# Swaps in a minibinder against RecU

The target is the Holliday junction resolvase RecU from Bacillales.

Target sequence: MATSEYQKQVGRGNRGMALESKIDHTNSLYALKNIALVNKRATPVKVTRSKGTKVISGFFEAKSTVDYDGTYKGRSVAFEAKSLKGKSFPLSMIADHQFRYLYNAQDHGAKAFLIVEFRDTDETFLTPFSVIEYYQRRAEKGGRKSIPLEDFSIHGFWVDRGRGVQMDYLAQLDRWIDKEG

Starting binder: SNNKGLSPETRALNAALIEAAKKRADALIEIAQEMERTGDKDPKKRATVIKQFIALTAIIQALQ

Nothing here comes from a binding measurement; every structure and outcome is a prediction.

## The helix faces around target Y134

Are A25Y, I29K and Q64Y worth making in the binder?

Result: Probably not; predicted binding falls sharply below that of the parent, the best design so far. In the parent's first helix, A25 grazes target R137 and I29 rests against target Y134, R137, R138 and K141, while terminal Q64 hydrogen-bonds to target D107. The mutant has no reliable pose, but lysine amid those positive charges is a plausible liability.

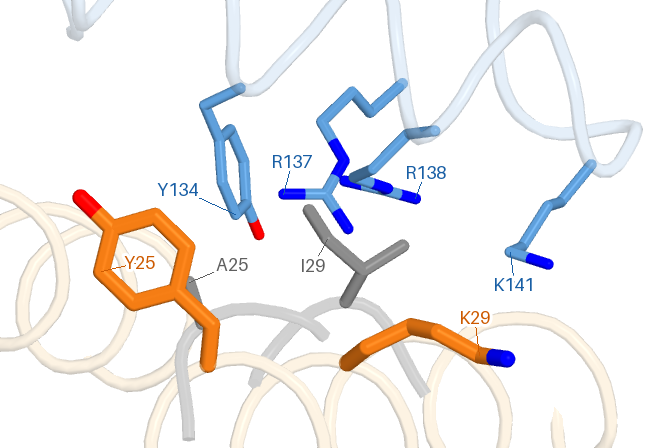
I29K and A25Y on the parent's pose near target Y134, R137, R138 and K141, with old side chains gray, new ones orange and target residues blue. Here and below, any dashes link polar atoms that lie close in one sampled model; the text follows the consensus of the predictions, so the two can differ.

Can I order I54A with T57N without losing binding?

Result: No, binding likely drops steeply. On the second helix, I54 lies against target V131 and H155, and T57 against target S130. The mutant cannot be placed confidently; both swaps remove nonpolar surface, which may loosen the fit.

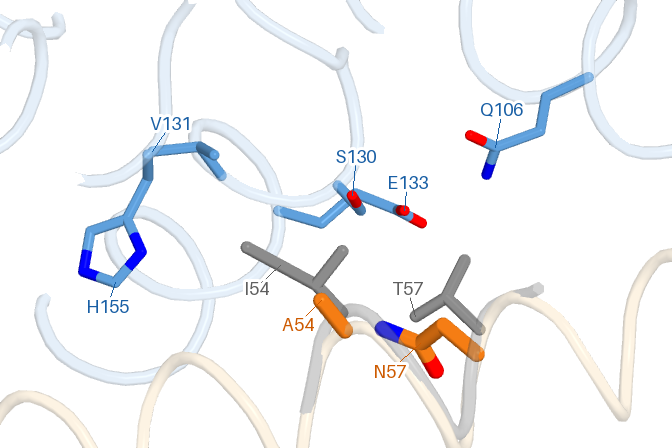
I54A and T57N on the parent's pose near target S130, V131 and H155.

## Salt bridges and the second helix

How should E30D with E36Y compare with the parent?

Result: Binding is likely much impaired. The parent's first-helix glutamates form salt bridges, E30 with target K141 and E36 with target R138. Aspartate has less reach and tyrosine has no charge, so both bridges may suffer, though no dependable pose shows it.

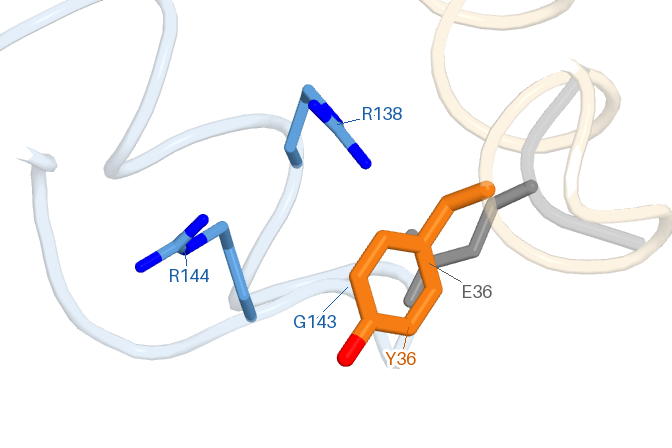
E36Y on the parent's pose near target R138 and R144.

What do I54S and Q61K do to affinity?

Result: They greatly reduce predicted affinity, leaving the pose uncertain. Serine is small and polar for I54's place against target V131 and H155. Binder Q61 hydrogen-bonds to the backbone of target Q106 and A110, and lysine may fit poorly there, with target K111 nearby.

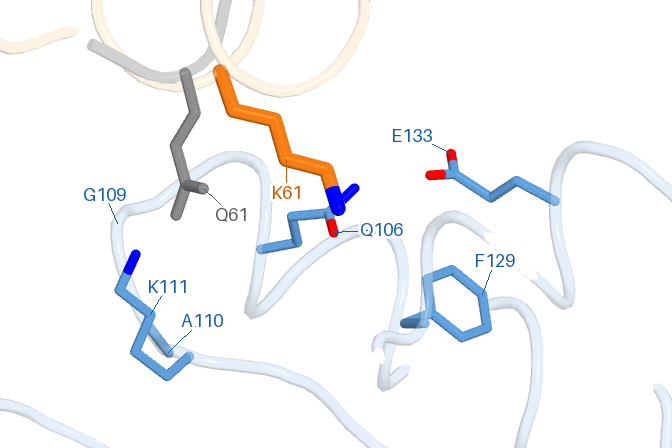
Q61K on the parent's pose near target Q106, A110 and K111.

Would the E36Q, A58T mutant bind less well than the parent?

Result: Yes, far less well in the prediction, with no settled pose. Glutamine keeps E36's shape but lacks the charge that pairs with target R138. Threonine adds a branch where second-helix A58 meets target E180, and suits helices less well. Either could be responsible.

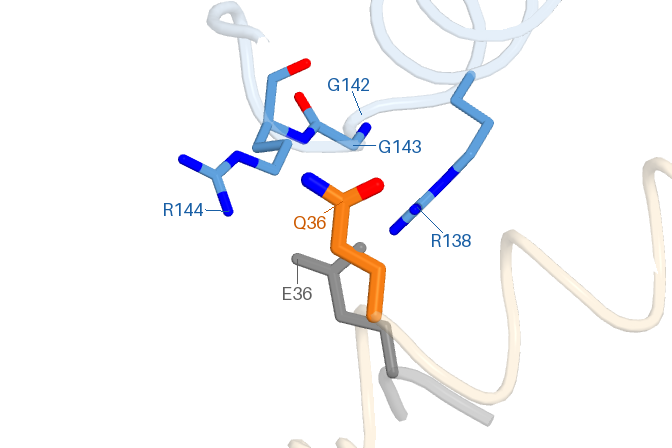
E36Q on the parent's pose near target R138 and R144.

Is it worth trying E36N, R46Q and F53I?

Result: Probably not; a large loss of binding is predicted. The swaps remove the charges bridging binder E36 to target R138 and binder R46 to target E150. They also take away F53's ring, which lies against target E133, Y134 and R137. With no trustworthy pose, the effects cannot be separated.

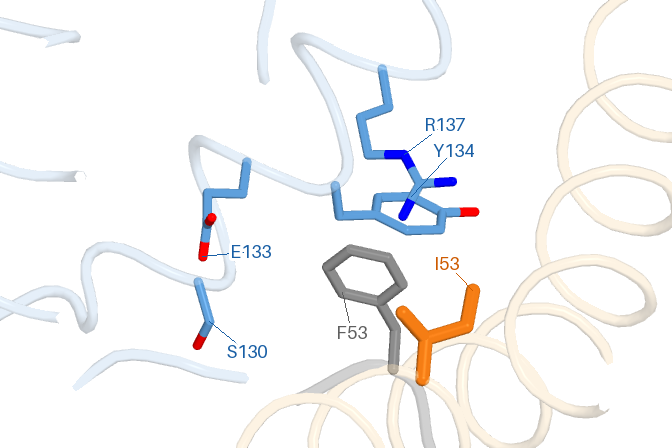
F53I on the parent's pose near target E133, Y134 and R137.

Can I safely order I50L, F53Y and I54Q?

Result: No, binding likely falls a long way. In the parent, I50 nestles against target Y134, Y135 and H155, forming a nonpolar strip with F53 and I54. The mutant's placement is unclear, but reshaping that strip and adding polar groups could spoil the packing.

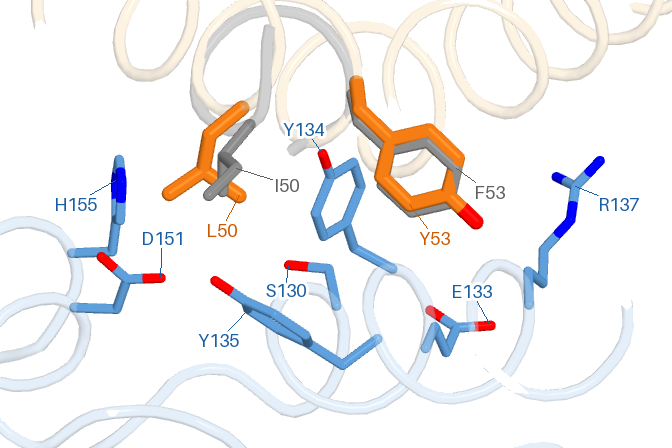
I50L and F53Y on the parent's pose near target Y134, Y135 and H155.

What is expected of A25R, R46M and F53H?

Result: Binding is likely far weaker than the parent's, and no convincing pose emerges. Arginine puts a bulky positive group near target R137, and methionine cannot keep R46's bridge to target E150. Histidine, smaller and more polar than F53, may cover target Y134 less well.

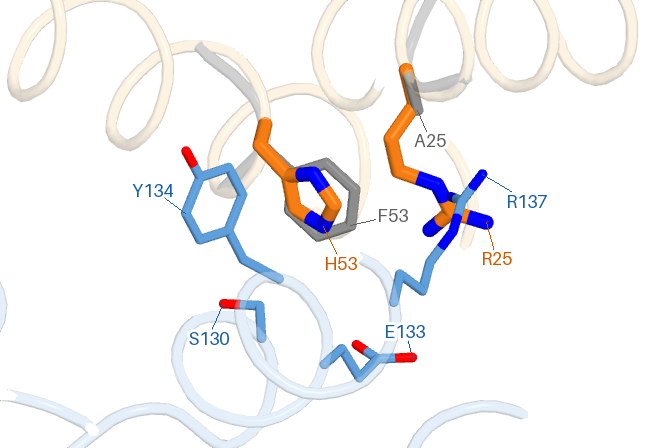
F53H and A25R on the parent's pose near target E133, Y134 and R137.

## Around target E133, R137 and H155

What do A25K and I54V do to affinity?

Result: They raise predicted affinity greatly, and this mutant becomes the parent. Where A25 only brushed target R137, K25 forms a salt bridge with target E133, despite R137's nearby positive charge. V54 stays nonpolar, keeping target V131 and exchanging H155 for S130.

Elsewhere, binder K51 now meets target H155, T57 reaches target Q106, and Q61 gains a hydrogen bond to target K111 while losing its packing on Q106. Binder Q33 loses its hydrogen bond to target R138. The new bridge and the adjusted second helix may both help; neither swap is tested alone.

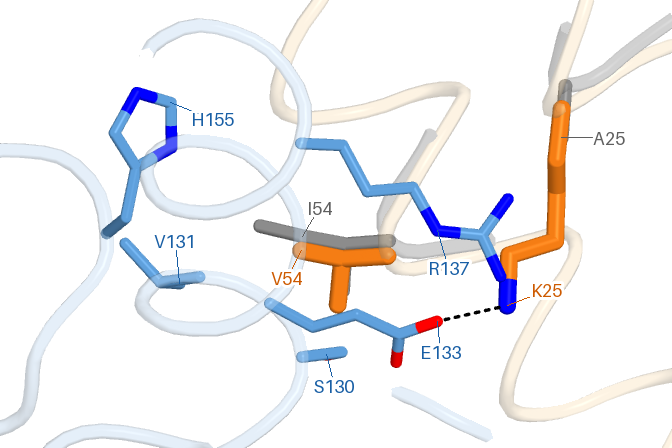
I54V and A25K with target S130, V131, E133, R137 and H155.

Would the D26W, E30K, K51E mutant bind less well than this parent?

Result: Yes, it is predicted to bind less well. W26 lies against target R137 and K141 but gives up D26's salt bridge to R137. K30 loses E30's bridge to K141 and finds no lasting partner. E51 only skims target H155, and binder Q61 loses its bond to target K111. Extra packing seemingly fails to repay these losses.

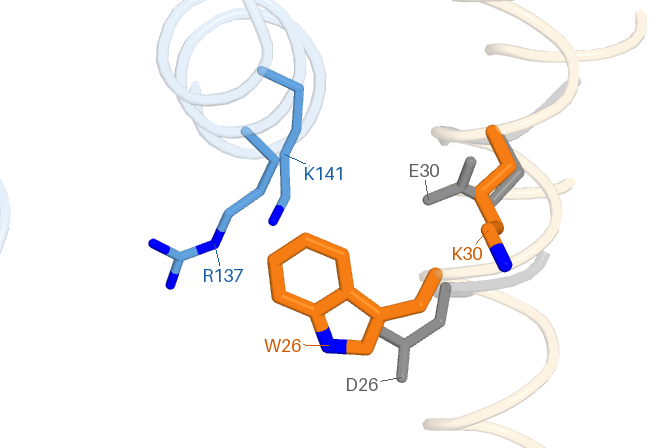
D26W and E30K with target R137 and K141.

Are R46M, A47L and T57I worth making?

Result: Probably not; predicted binding falls sharply, with no reliable pose. In this parent, R46 bridges to target E150 and D151, A47 grazes target I154 and H155, and T57 sits against target Q106 and S130. Methionine drops the charge, while the larger leucine and isoleucine may crowd the second helix.

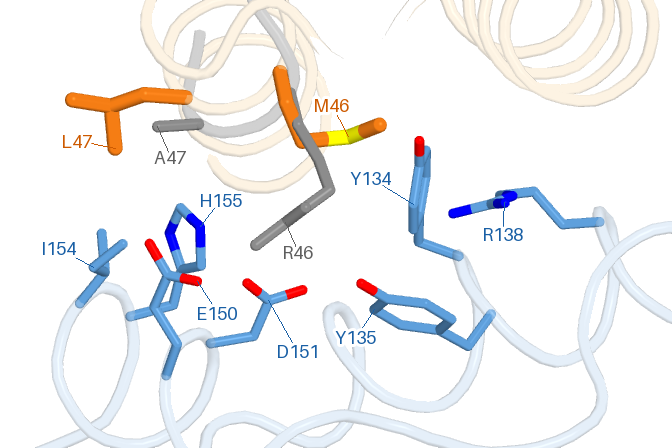
R46M and A47L on the parent's pose near target E150, D151, I154 and H155.

Can I order L17K, E36D and K51S without losing binding?

Result: Yes, binding should improve, and this mutant is the new parent. Binder position 17 makes no steady target contact with either residue. D36 keeps the salt bridge to target R138 with a shorter side chain, and S51 touches target H155 more lightly than K51. Binder Q33 loses its hydrogen bond to the backbone of target K141, and F53 its contact with target R137. The contacts do not explain the gain.

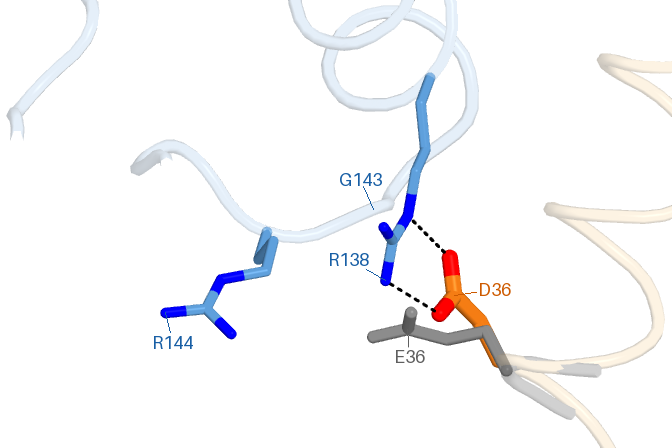
E36D with target R138, G143 and R144.

## The rim near target R138, H155 and E180

How should A32E, S51T and A58H compare with the parent?

Result: Binding is likely impaired. First-helix E32 keeps alanine's packing on target Y134 and R138, adding a hydrogen bond to the former and a salt bridge to the latter. H58 adds a hydrogen bond to target E180, T51 still just grazes target H155, and F53 regains target R137. However, binder R46 loses its bridge to target E150 and sits near positive R138. That shift, or the cost of taking polar groups out of water, may outweigh the new bonds.

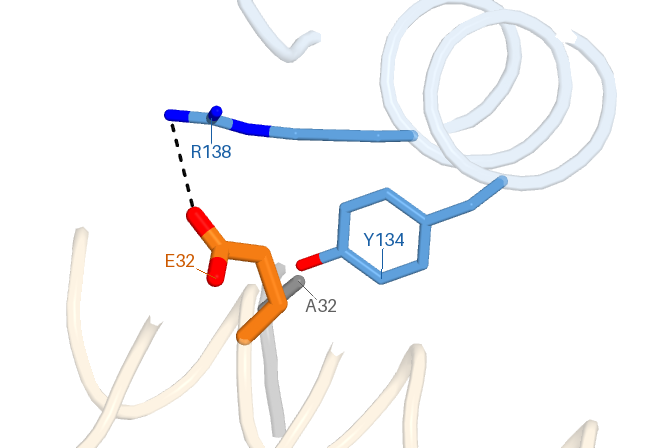
A32E with target Y134 and R138.

What do K25L and S51K do to affinity?

Result: They cut predicted affinity severely, and the pose becomes uncertain. Leucine cannot form K25's salt bridge with target E133. Lysine at binder position 51, beside target H155, was tolerated in earlier parents, so K25L is the likelier cause, though it is not isolated.

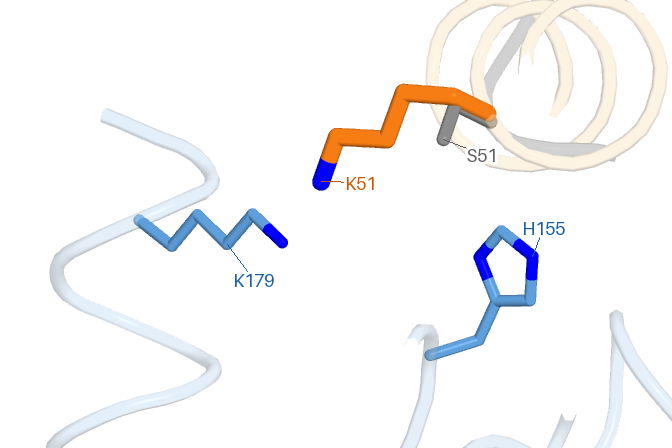
S51K on the parent's pose near target H155 and K179.

Would the R46N, A58R mutant bind less well than the parent?

Result: No, about as well by prediction, and the parent stays. N46 trades the salt bridges to target E150 and D151 for a hydrogen bond to target R138. R58 rests against target E180 as alanine did, and binder Q61 loses touch with target G109. R46's bridges thus appear replaceable, unless R58 compensates.

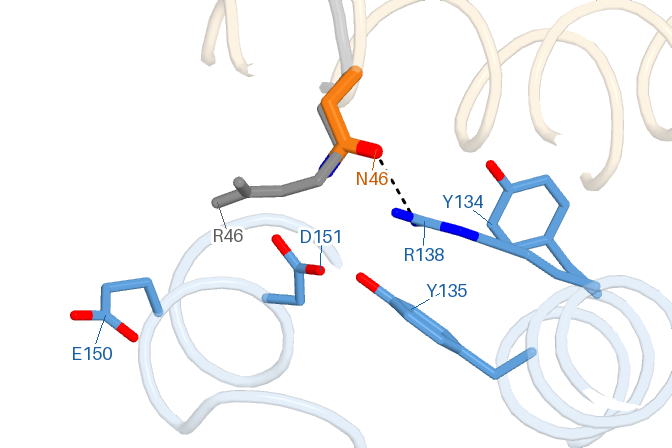
R46N with target R138, E150 and D151.

## What RecU wants from a binder

The best design carries L17K, A25K, E36D, K51S and I54V, and is predicted to bind far better than the starting binder.

Final binder: SNNKGLSPETRALNAAKIEAAKKRKDALIEIAQEMDRTGDKDPKKRATVISQFVALTAIIQALQ

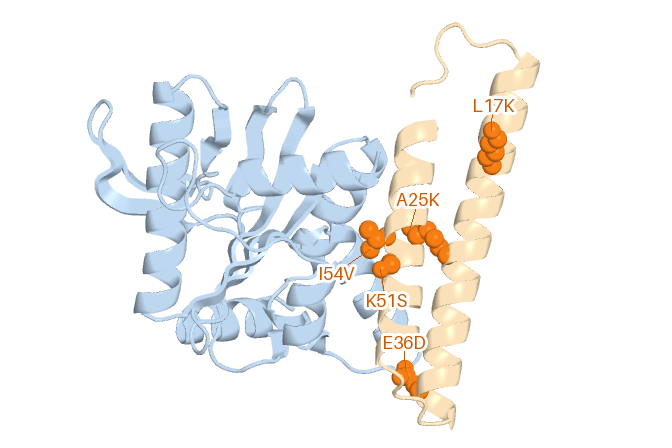
The final complex, with the target pale blue, the binder pale orange and side chains that differ from the start as orange spheres.

The predictions favor a nonpolar center around target Y134, made of binder I29, A32, V49, I50 and F53. Next to it, they favor V54 against target S130 and T57 against target Q106 and S130. Around this center they favor matched charges: binder K25 for target E133, D26 for target R137, and an acid at position 36 for target R138. Binder Q61 and Q64 supply hydrogen bonds along target Q106 to K111. Binder positions 46 and 58 seem more adaptable.

The predictions argue against removing the acid at 36, replacing F53, or putting alanine or a polar residue at 54, and added hydrogen bonds alone do not ensure a gain. Every mutant combines several swaps, so these preferences for single positions remain inferences.